# Shaping a minibinder for cyanamide hydratase

The starting design was a 78-residue helical minibinder, modelled with its first helix lying across cyanamide hydratase from Pleosporomycetidae.

Target sequence: MSSGNQDVASFGWTAVPRSQSKLIAELGDVQPARTSVNDIKLPESELAKKTYDYAKEKLPEKTFNHSLRVFYYGAAIAKAHFPQWSTFLETYYLTCLLHDIGTTDDNLSGTHMSFEYYGAFIALEFLKQVGAPKNQAESVSEAIVRHADLGEAGTLTSLGQLIQLSTVFGEW

Starting design: MYTEEQRIGLIFLRFALLAVYIDMNFGGGDEDVDIDELFDEALEGMPDELLEKLYDGEDIDLEVIKKIIDYVREFFNQ

In silico complex, binder last:
Amino acid sequence: MSSGNQDVASFGWTAVPRSQSKLIAELGDVQPARTSVNDIKLPESELAKKTYDYAKEKLPEKTFNHSLRVFYYGAAIAKAHFPQWSTFLETYYLTCLLHDIGTTDDNLSGTHMSFEYYGAFIALEFLKQVGAPKNQAESVSEAIVRHADLGEAGTLTSLGQLIQLSTVFGEW
Amino acid sequence: MYTEEQRIGLIFLRFALLAVYIDMNFGGGDEDVDIDELFDEALEGMPDELLEKLYDGEDIDLEVIKKIIDYVREFFNQ
């Protein structure tokens, strides 16, 4: 057993409040870090590049551009307010690229599942196929399942909360 | 000095400013904008009715978030 606790933080598995107000209350009086949106860079690992190419191929251009904006927004939130989440920004990038994969015309017509579940299964299979570590691929899939599941009770993973915050504010 | 509920609401406003700024500037190549300066201006200009809802930070729901974002979009278009 070589992974354990580092995988939890590194892939965004940490449990956080599902309620966004409770999550924010846990920040307390800590001043946000100074934010510069222009300092945010796209990850460039081989896994990131393969996922980028896959998403660009499968998603309509507007949906793909939306996924990129969601990455920039969530990275800005993490740097300003949740610096401990910087450890999983590449995993977050993969999540952003894949989070709407279940909404393509082919995928909507190819299943009776909700798009969140079907998209999460597609993402899991793709990431495993291209060599992502199991805990990373599963964290992405978990976050996609829950990303539109707003509510006051219980928990999400930190990755799931970041994509949910980013899509809630980023759709308007 | 802000109360806990006020601090929560102010962070929701910061989230809205970041979201709208990125949405308006993605693919455009505009100048770097200091979000912290915009935050102070946006807060100062916020209508009292919305500010009361913002300052009730534990009760901010999707409806209030939409109103904050609408205000921020108007703020950027001034």

Binder helix 1 laid nonpolar side chains against the target's Ile24, Tyr73, Ile77 and Phe169, and ended near target Arg69. Binder helix 4 covered a neighbouring patch around target Val168 and Trp172. All structures and effects on binding described here were computed, and none was tested by experiment.

## 1. Lys66Ala

Lys66Ala, in helix 4, left predicted affinity about level, so the starting design remained the running best. The lysine had rested against target Trp172, whereas alanine found no lasting partner. That contact apparently contributed little.

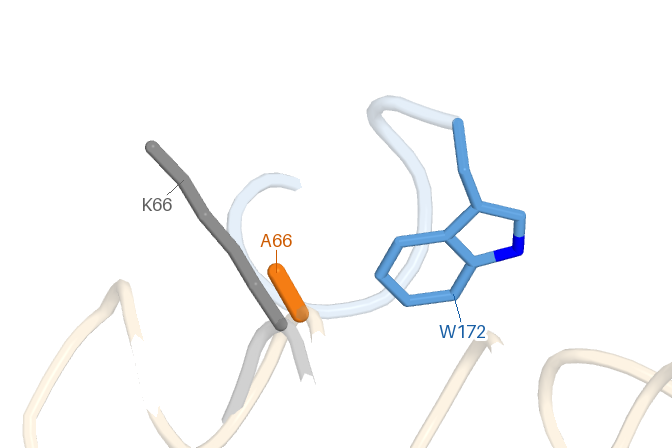
Lys66Ala beside target Trp172, with the old side chain gray, the new one orange and target residues blue. Each close-up shows one of several predicted models, with close polar atoms joined by dashes; only those that persist from model to model count as bonds in the text.

## 2. Arg14Leu, Phe15Trp and Asp23Val

With Arg14Leu, Phe15Trp and Asp23Val in helix 1, the mutant came out far behind in the prediction. Binder Arg14 had touched target Pro32, binder Phe15 had sat among target Ile24, Ile77 and Phe169, and binder Asp23 had formed a salt bridge with target Arg69. The mutant could not be placed reliably, so crowding by tryptophan and loss of the charge pair were only possible explanations.

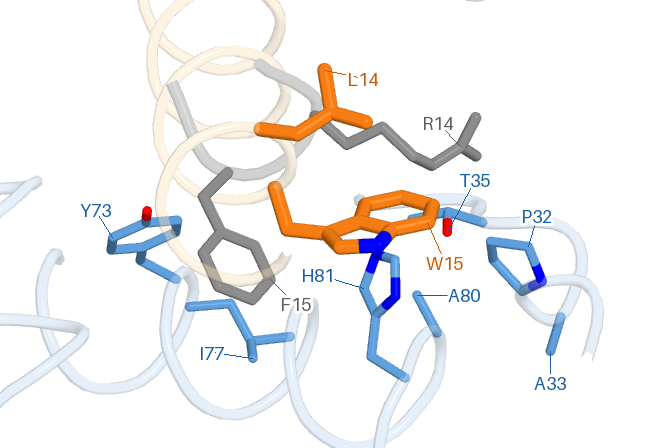
Phe15Trp and Arg14Leu, laid onto the earlier design's pose, near target Pro32, Tyr73, Ile77 and His81.

## 3. Ile8Met, Ile65Val and Ile69Tyr

Predicted affinity fell sharply with Ile8Met, Ile65Val and Ile69Tyr. In binder helix 1, Ile8 had met target Ser21, Ile24 and Ala25, while both helix 4 isoleucines had touched target Phe169. No dependable bound arrangement emerged. Tyrosine may have been too bulky, but its effect could not be separated from the others.

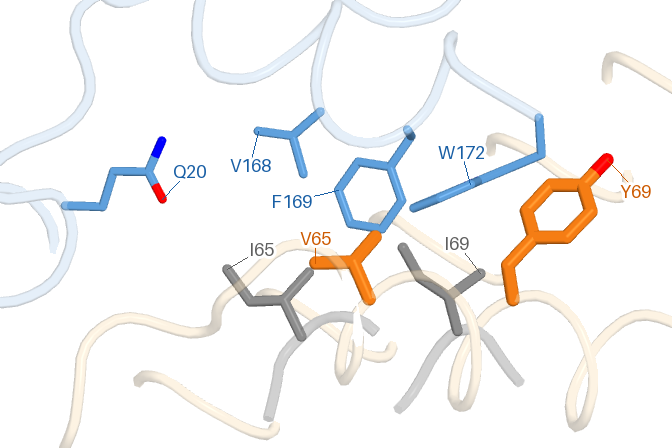
Ile65Val and Ile69Tyr near target Gln20, Val168, Phe169 and Trp172.

## 4. Phe26Leu

Phe26Leu, near the end of helix 1, came out ahead in the prediction and became the running best. The ring had contacted target Asn65, Leu68, Arg69 and Tyr72, and leucine kept only the last two. Binder Leu18 now reached target Ile77 and binder Ile22 reached target Ala76, while binder Asp23 traded its salt bridge for a hydrogen bond to target Tyr73. The smaller side chain may have let the helix settle more snugly.

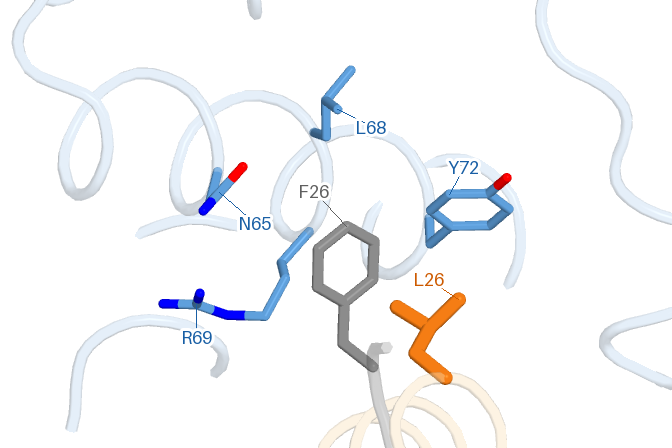
Phe26Leu among target Asn65, Leu68, Arg69 and Tyr72.

## 5. Phe12Tyr, Tyr21Phe and Leu62Pro

Together, Phe12Tyr and Tyr21Phe in helix 1 and Leu62Pro in helix 4 hardly moved the prediction and were dropped. Binder Tyr12 retained target Ile24 and Phe169 but lost Gln20 and Ser21, and the proline only grazed target Leu150. Binder Phe21 sat more firmly on target Val37, so gains and losses may have cancelled.

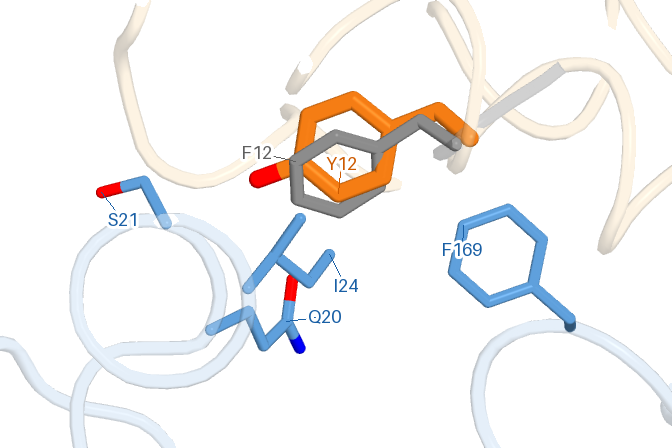
Phe12Tyr near target Gln20, Ser21, Ile24 and Phe169.

## 6. Ala19Val

Predicted affinity rose with Ala19Val, in helix 1, and the mutation was carried forward. Like alanine, valine lay against target Tyr73 and Phe169, but its branched side chain probably filled the space beside these rings better. The salt bridge from binder Asp23 to target Arg69 also returned.

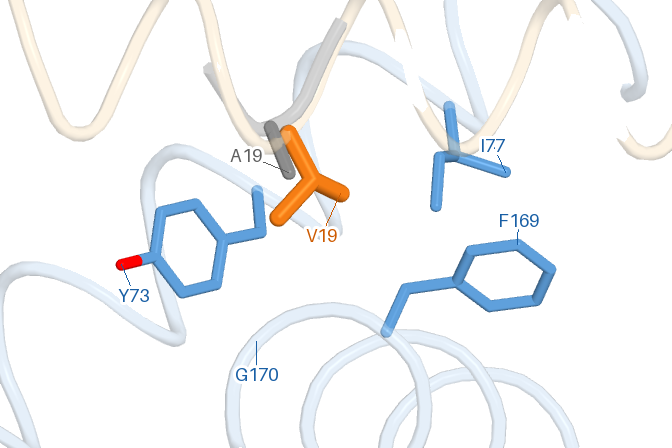
Ala19Val beside target Tyr73, Ile77, Phe169 and Gly170.

## 7. Gly27Asp and Ile69Val

The pair Gly27Asp and Ile69Val came out ahead in the prediction, giving a new running best. At the end of helix 1, where glycine had lacked a partner, aspartate formed a salt bridge with target Arg69. In helix 4, valine kept target Trp172 but lost Phe169. The added charge pair was a plausible cause, although neither mutation was tried alone.

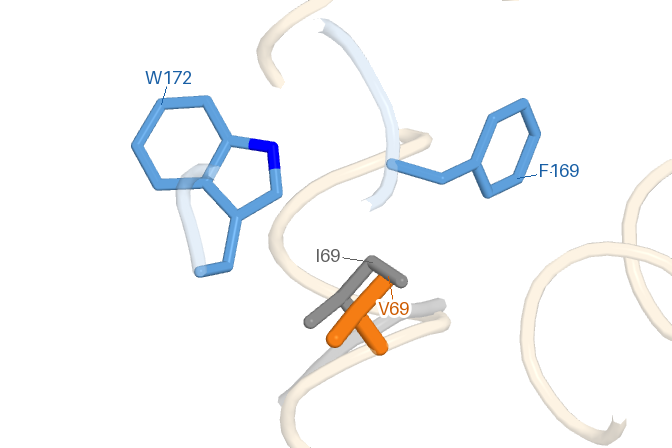
Ile69Val next to target Phe169 and Trp172.

## 8. Arg7Gly and Glu58Asp

Arg7Gly with Glu58Asp lowered predicted affinity, and neither was kept. Early in binder helix 1, Arg7 had hydrogen-bonded to the backbone of target Gly28 and leaned on target Asp29. The binder's loop residue Glu58 had only brushed target Ser21. Neither replacement held a contact, and glycine may also have made the helix less stable.

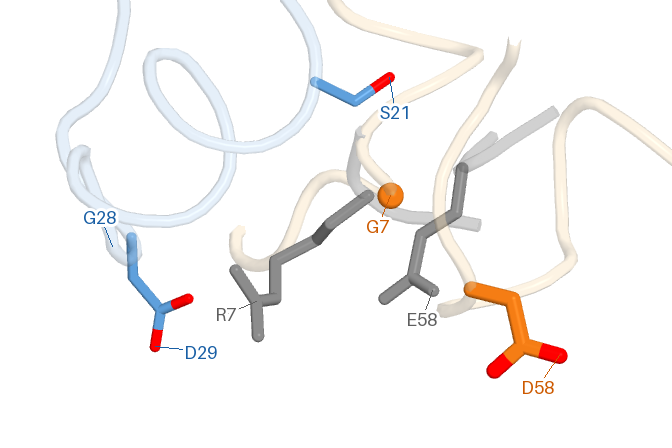
Arg7Gly and Glu58Asp with target Ser21, Gly28 and Asp29.

## 9. Arg14Tyr, Asp27Gln and Lys66Met

The mutant carrying Arg14Tyr, Asp27Gln and Lys66Met finished far behind the running best in the prediction. Tyrosine preserved contacts with target Pro32 and His81 and added a hydrogen bond to the backbone of target Ala33. Neutral glutamine lost the salt bridge to target Arg69, and methionine left target Trp172. Because removing binder Lys66 had earlier been tolerated, the helix 1 changes seemed likelier causes.

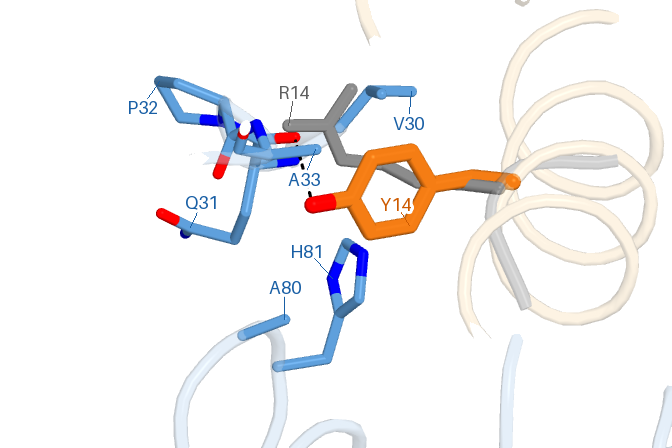
Arg14Tyr near target Pro32, Ala33 and His81.

## 10. Val19Met and Ile22Leu

Val19Met and Ile22Leu, both in helix 1, brought a steep fall in predicted affinity and were discarded. Methionine reached target Ile77 as well as Tyr73 and Phe169, while leucine kept target Val37 and Tyr73 but lost Tyr72 and Ala76. Neighbouring binder residues also lost contacts, suggesting that this stretch fitted best with compact side chains branched close to the backbone.

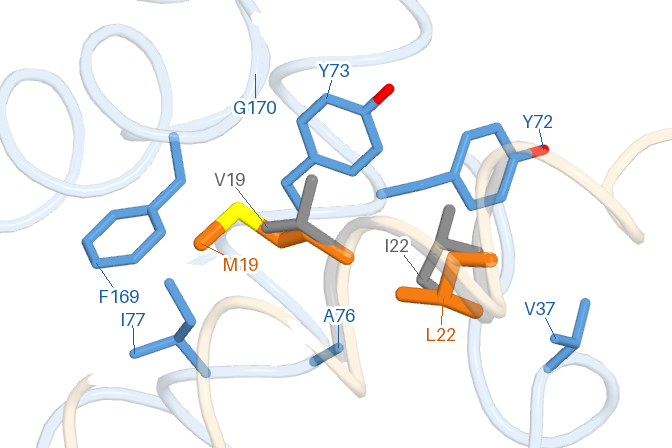
Ile22Leu and Val19Met against target Val37, Tyr72, Tyr73, Ala76 and Phe169.

## 11. Ile8Met, Ile11Lys and Asp27Asn

Combining Ile8Met, Ile11Lys and Asp27Asn put the mutant behind the running best in the prediction. Methionine held only target Ala25. Lysine left the isoleucine's place against target Ile24 and His81 and hydrogen-bonded to the backbone of target Ala25 and Leu27. Asparagine scarcely reached target Arg69. The new hydrogen bonds apparently could not repay the lost nonpolar packing and salt bridge.

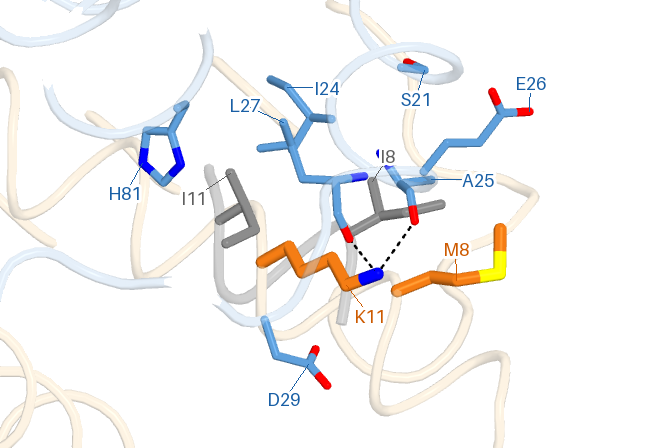
Ile11Lys and Ile8Met near target Ser21, Ile24, Ala25, Leu27 and His81.

## 12. Phe15Ile, Tyr21Met and Asn25Lys

With Phe15Ile, Tyr21Met and Asn25Lys, predicted affinity rose, and all three helix 1 mutations entered the running best. Isoleucine kept only target Ile77 and Phe169 from the ring's broad set of partners. Methionine settled on target Thr35, which tyrosine had merely skimmed, and lysine stayed on target Val37. Binder Ile11 and Arg14 both gained target Val30. Less bulk may have let the helix approach that target loop, though no single mutation could be credited.

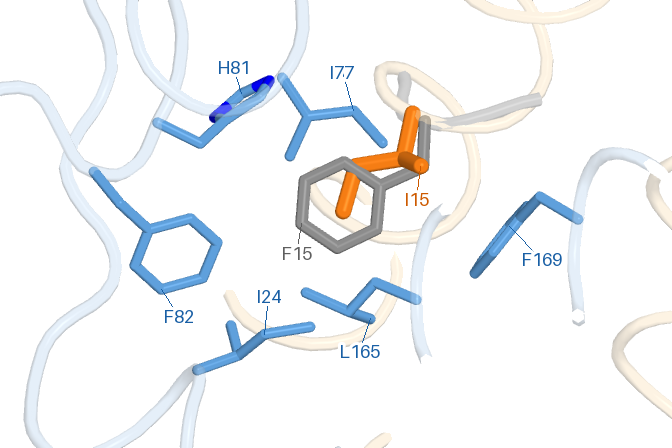
Phe15Ile among target Ile24, Ile77, His81, Phe82, Leu165 and Phe169.

## 13. Leu18Ile

Leu18Ile, midway along helix 1, made no appreciable difference to the prediction and was not adopted. Both isomers touched target Ala76, suggesting that either nonpolar shape suited this spot.

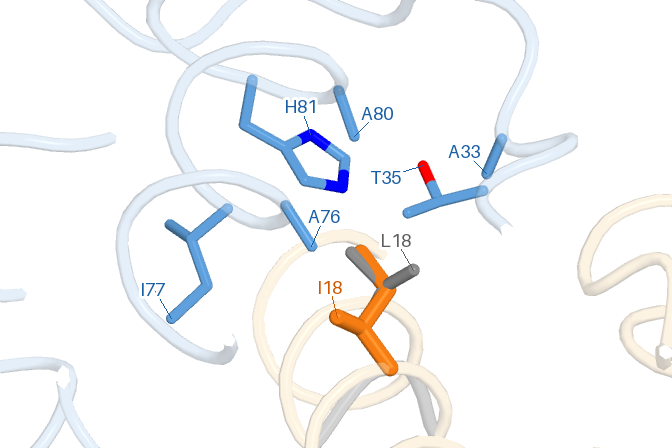
Leu18Ile near target Thr35, Ala76, Ile77 and Ala80.

## 14. Asp23Glu

Predicted affinity held steady with Asp23Glu, and the running best stood. The longer glutamate still lay against target Tyr73 but lost the hydrogen bond to it and the salt bridge to target Arg69. The contacts did not clearly explain why this cost so little.

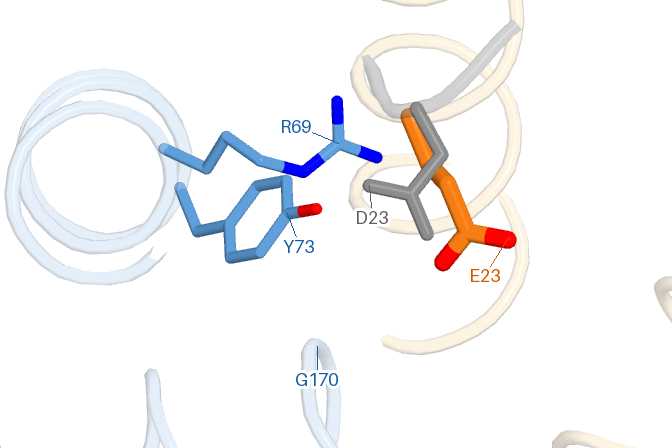
Asp23Glu beside target Arg69, Tyr73 and Gly170.

## 15. Lys67Gln

Lys67Gln, in helix 4, roughly tied with the running best in the prediction and was set aside. Neither side chain engaged the target, so the charge there probably mattered little.

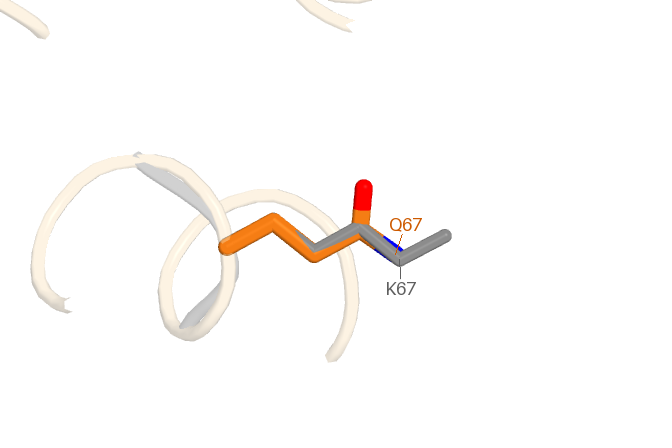
Lys67Gln, with no target residue near enough to be drawn.

## 16. Ile35Phe and Leu54Val

Ile35Phe in helix 2 and Leu54Val in helix 3 left predicted affinity essentially unchanged and were not retained. The isoleucine had touched target Ala33 and shared a backbone hydrogen bond with it, whereas phenylalanine did neither. Binder position 54 made no lasting contact in either form. This edge of the interface appeared forgiving.

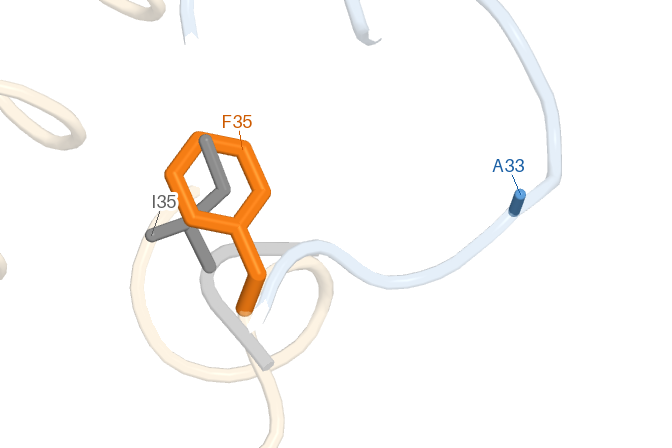
Ile35Phe near target Ala33.

## What the predictions favored

The overall best was mutant 12, which came out far ahead of the start in the prediction, with a confidently modelled interface. It carried Phe15Ile, Ala19Val, Tyr21Met, Asn25Lys, Phe26Leu, Gly27Asp and Ile69Val.

Final design: MYTEEQRIGLIFLRIALLVVMIDMKLDGGDEDVDIDELFDEALEGMPDELLEKLYDGEDIDLEVIKKIVDYVREFFNQ

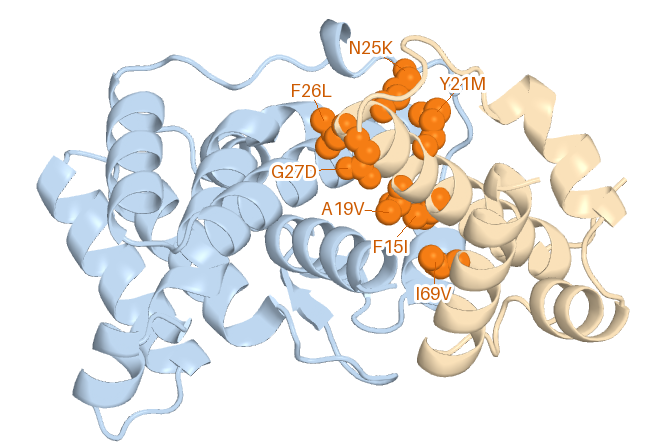
The final complex, with the target pale blue, the binder pale orange and side chains that differ from the start as orange spheres.

The predictions favored a closely fitted nonpolar face on binder helix 1. Binder Ile8, Ile11 and Phe12 gathered around target Ile24, while binder Ile15, Leu18, Val19 and Ile22 covered target Tyr73, Ala76, Ile77 and Phe169. Single mutations gave the clearest preferences: valine over alanine at binder position 19, and leucine over phenylalanine at 26. In helix 4, aliphatic side chains at binder positions 62, 65 and 69 covered the patch around target Val168, Phe169 and Trp172.

Around this core, the favored design had aspartate at binder position 27 facing target Arg69, and arginines at binder positions 7 and 14 hydrogen-bonding to the target's backbone. The predictions disfavored combinations that neutralized binder Asp27, removed either arginine, put a charge at binder position 11, or placed larger side chains at 15, 19 or 69, although each of these cautions came from mutants with several changes.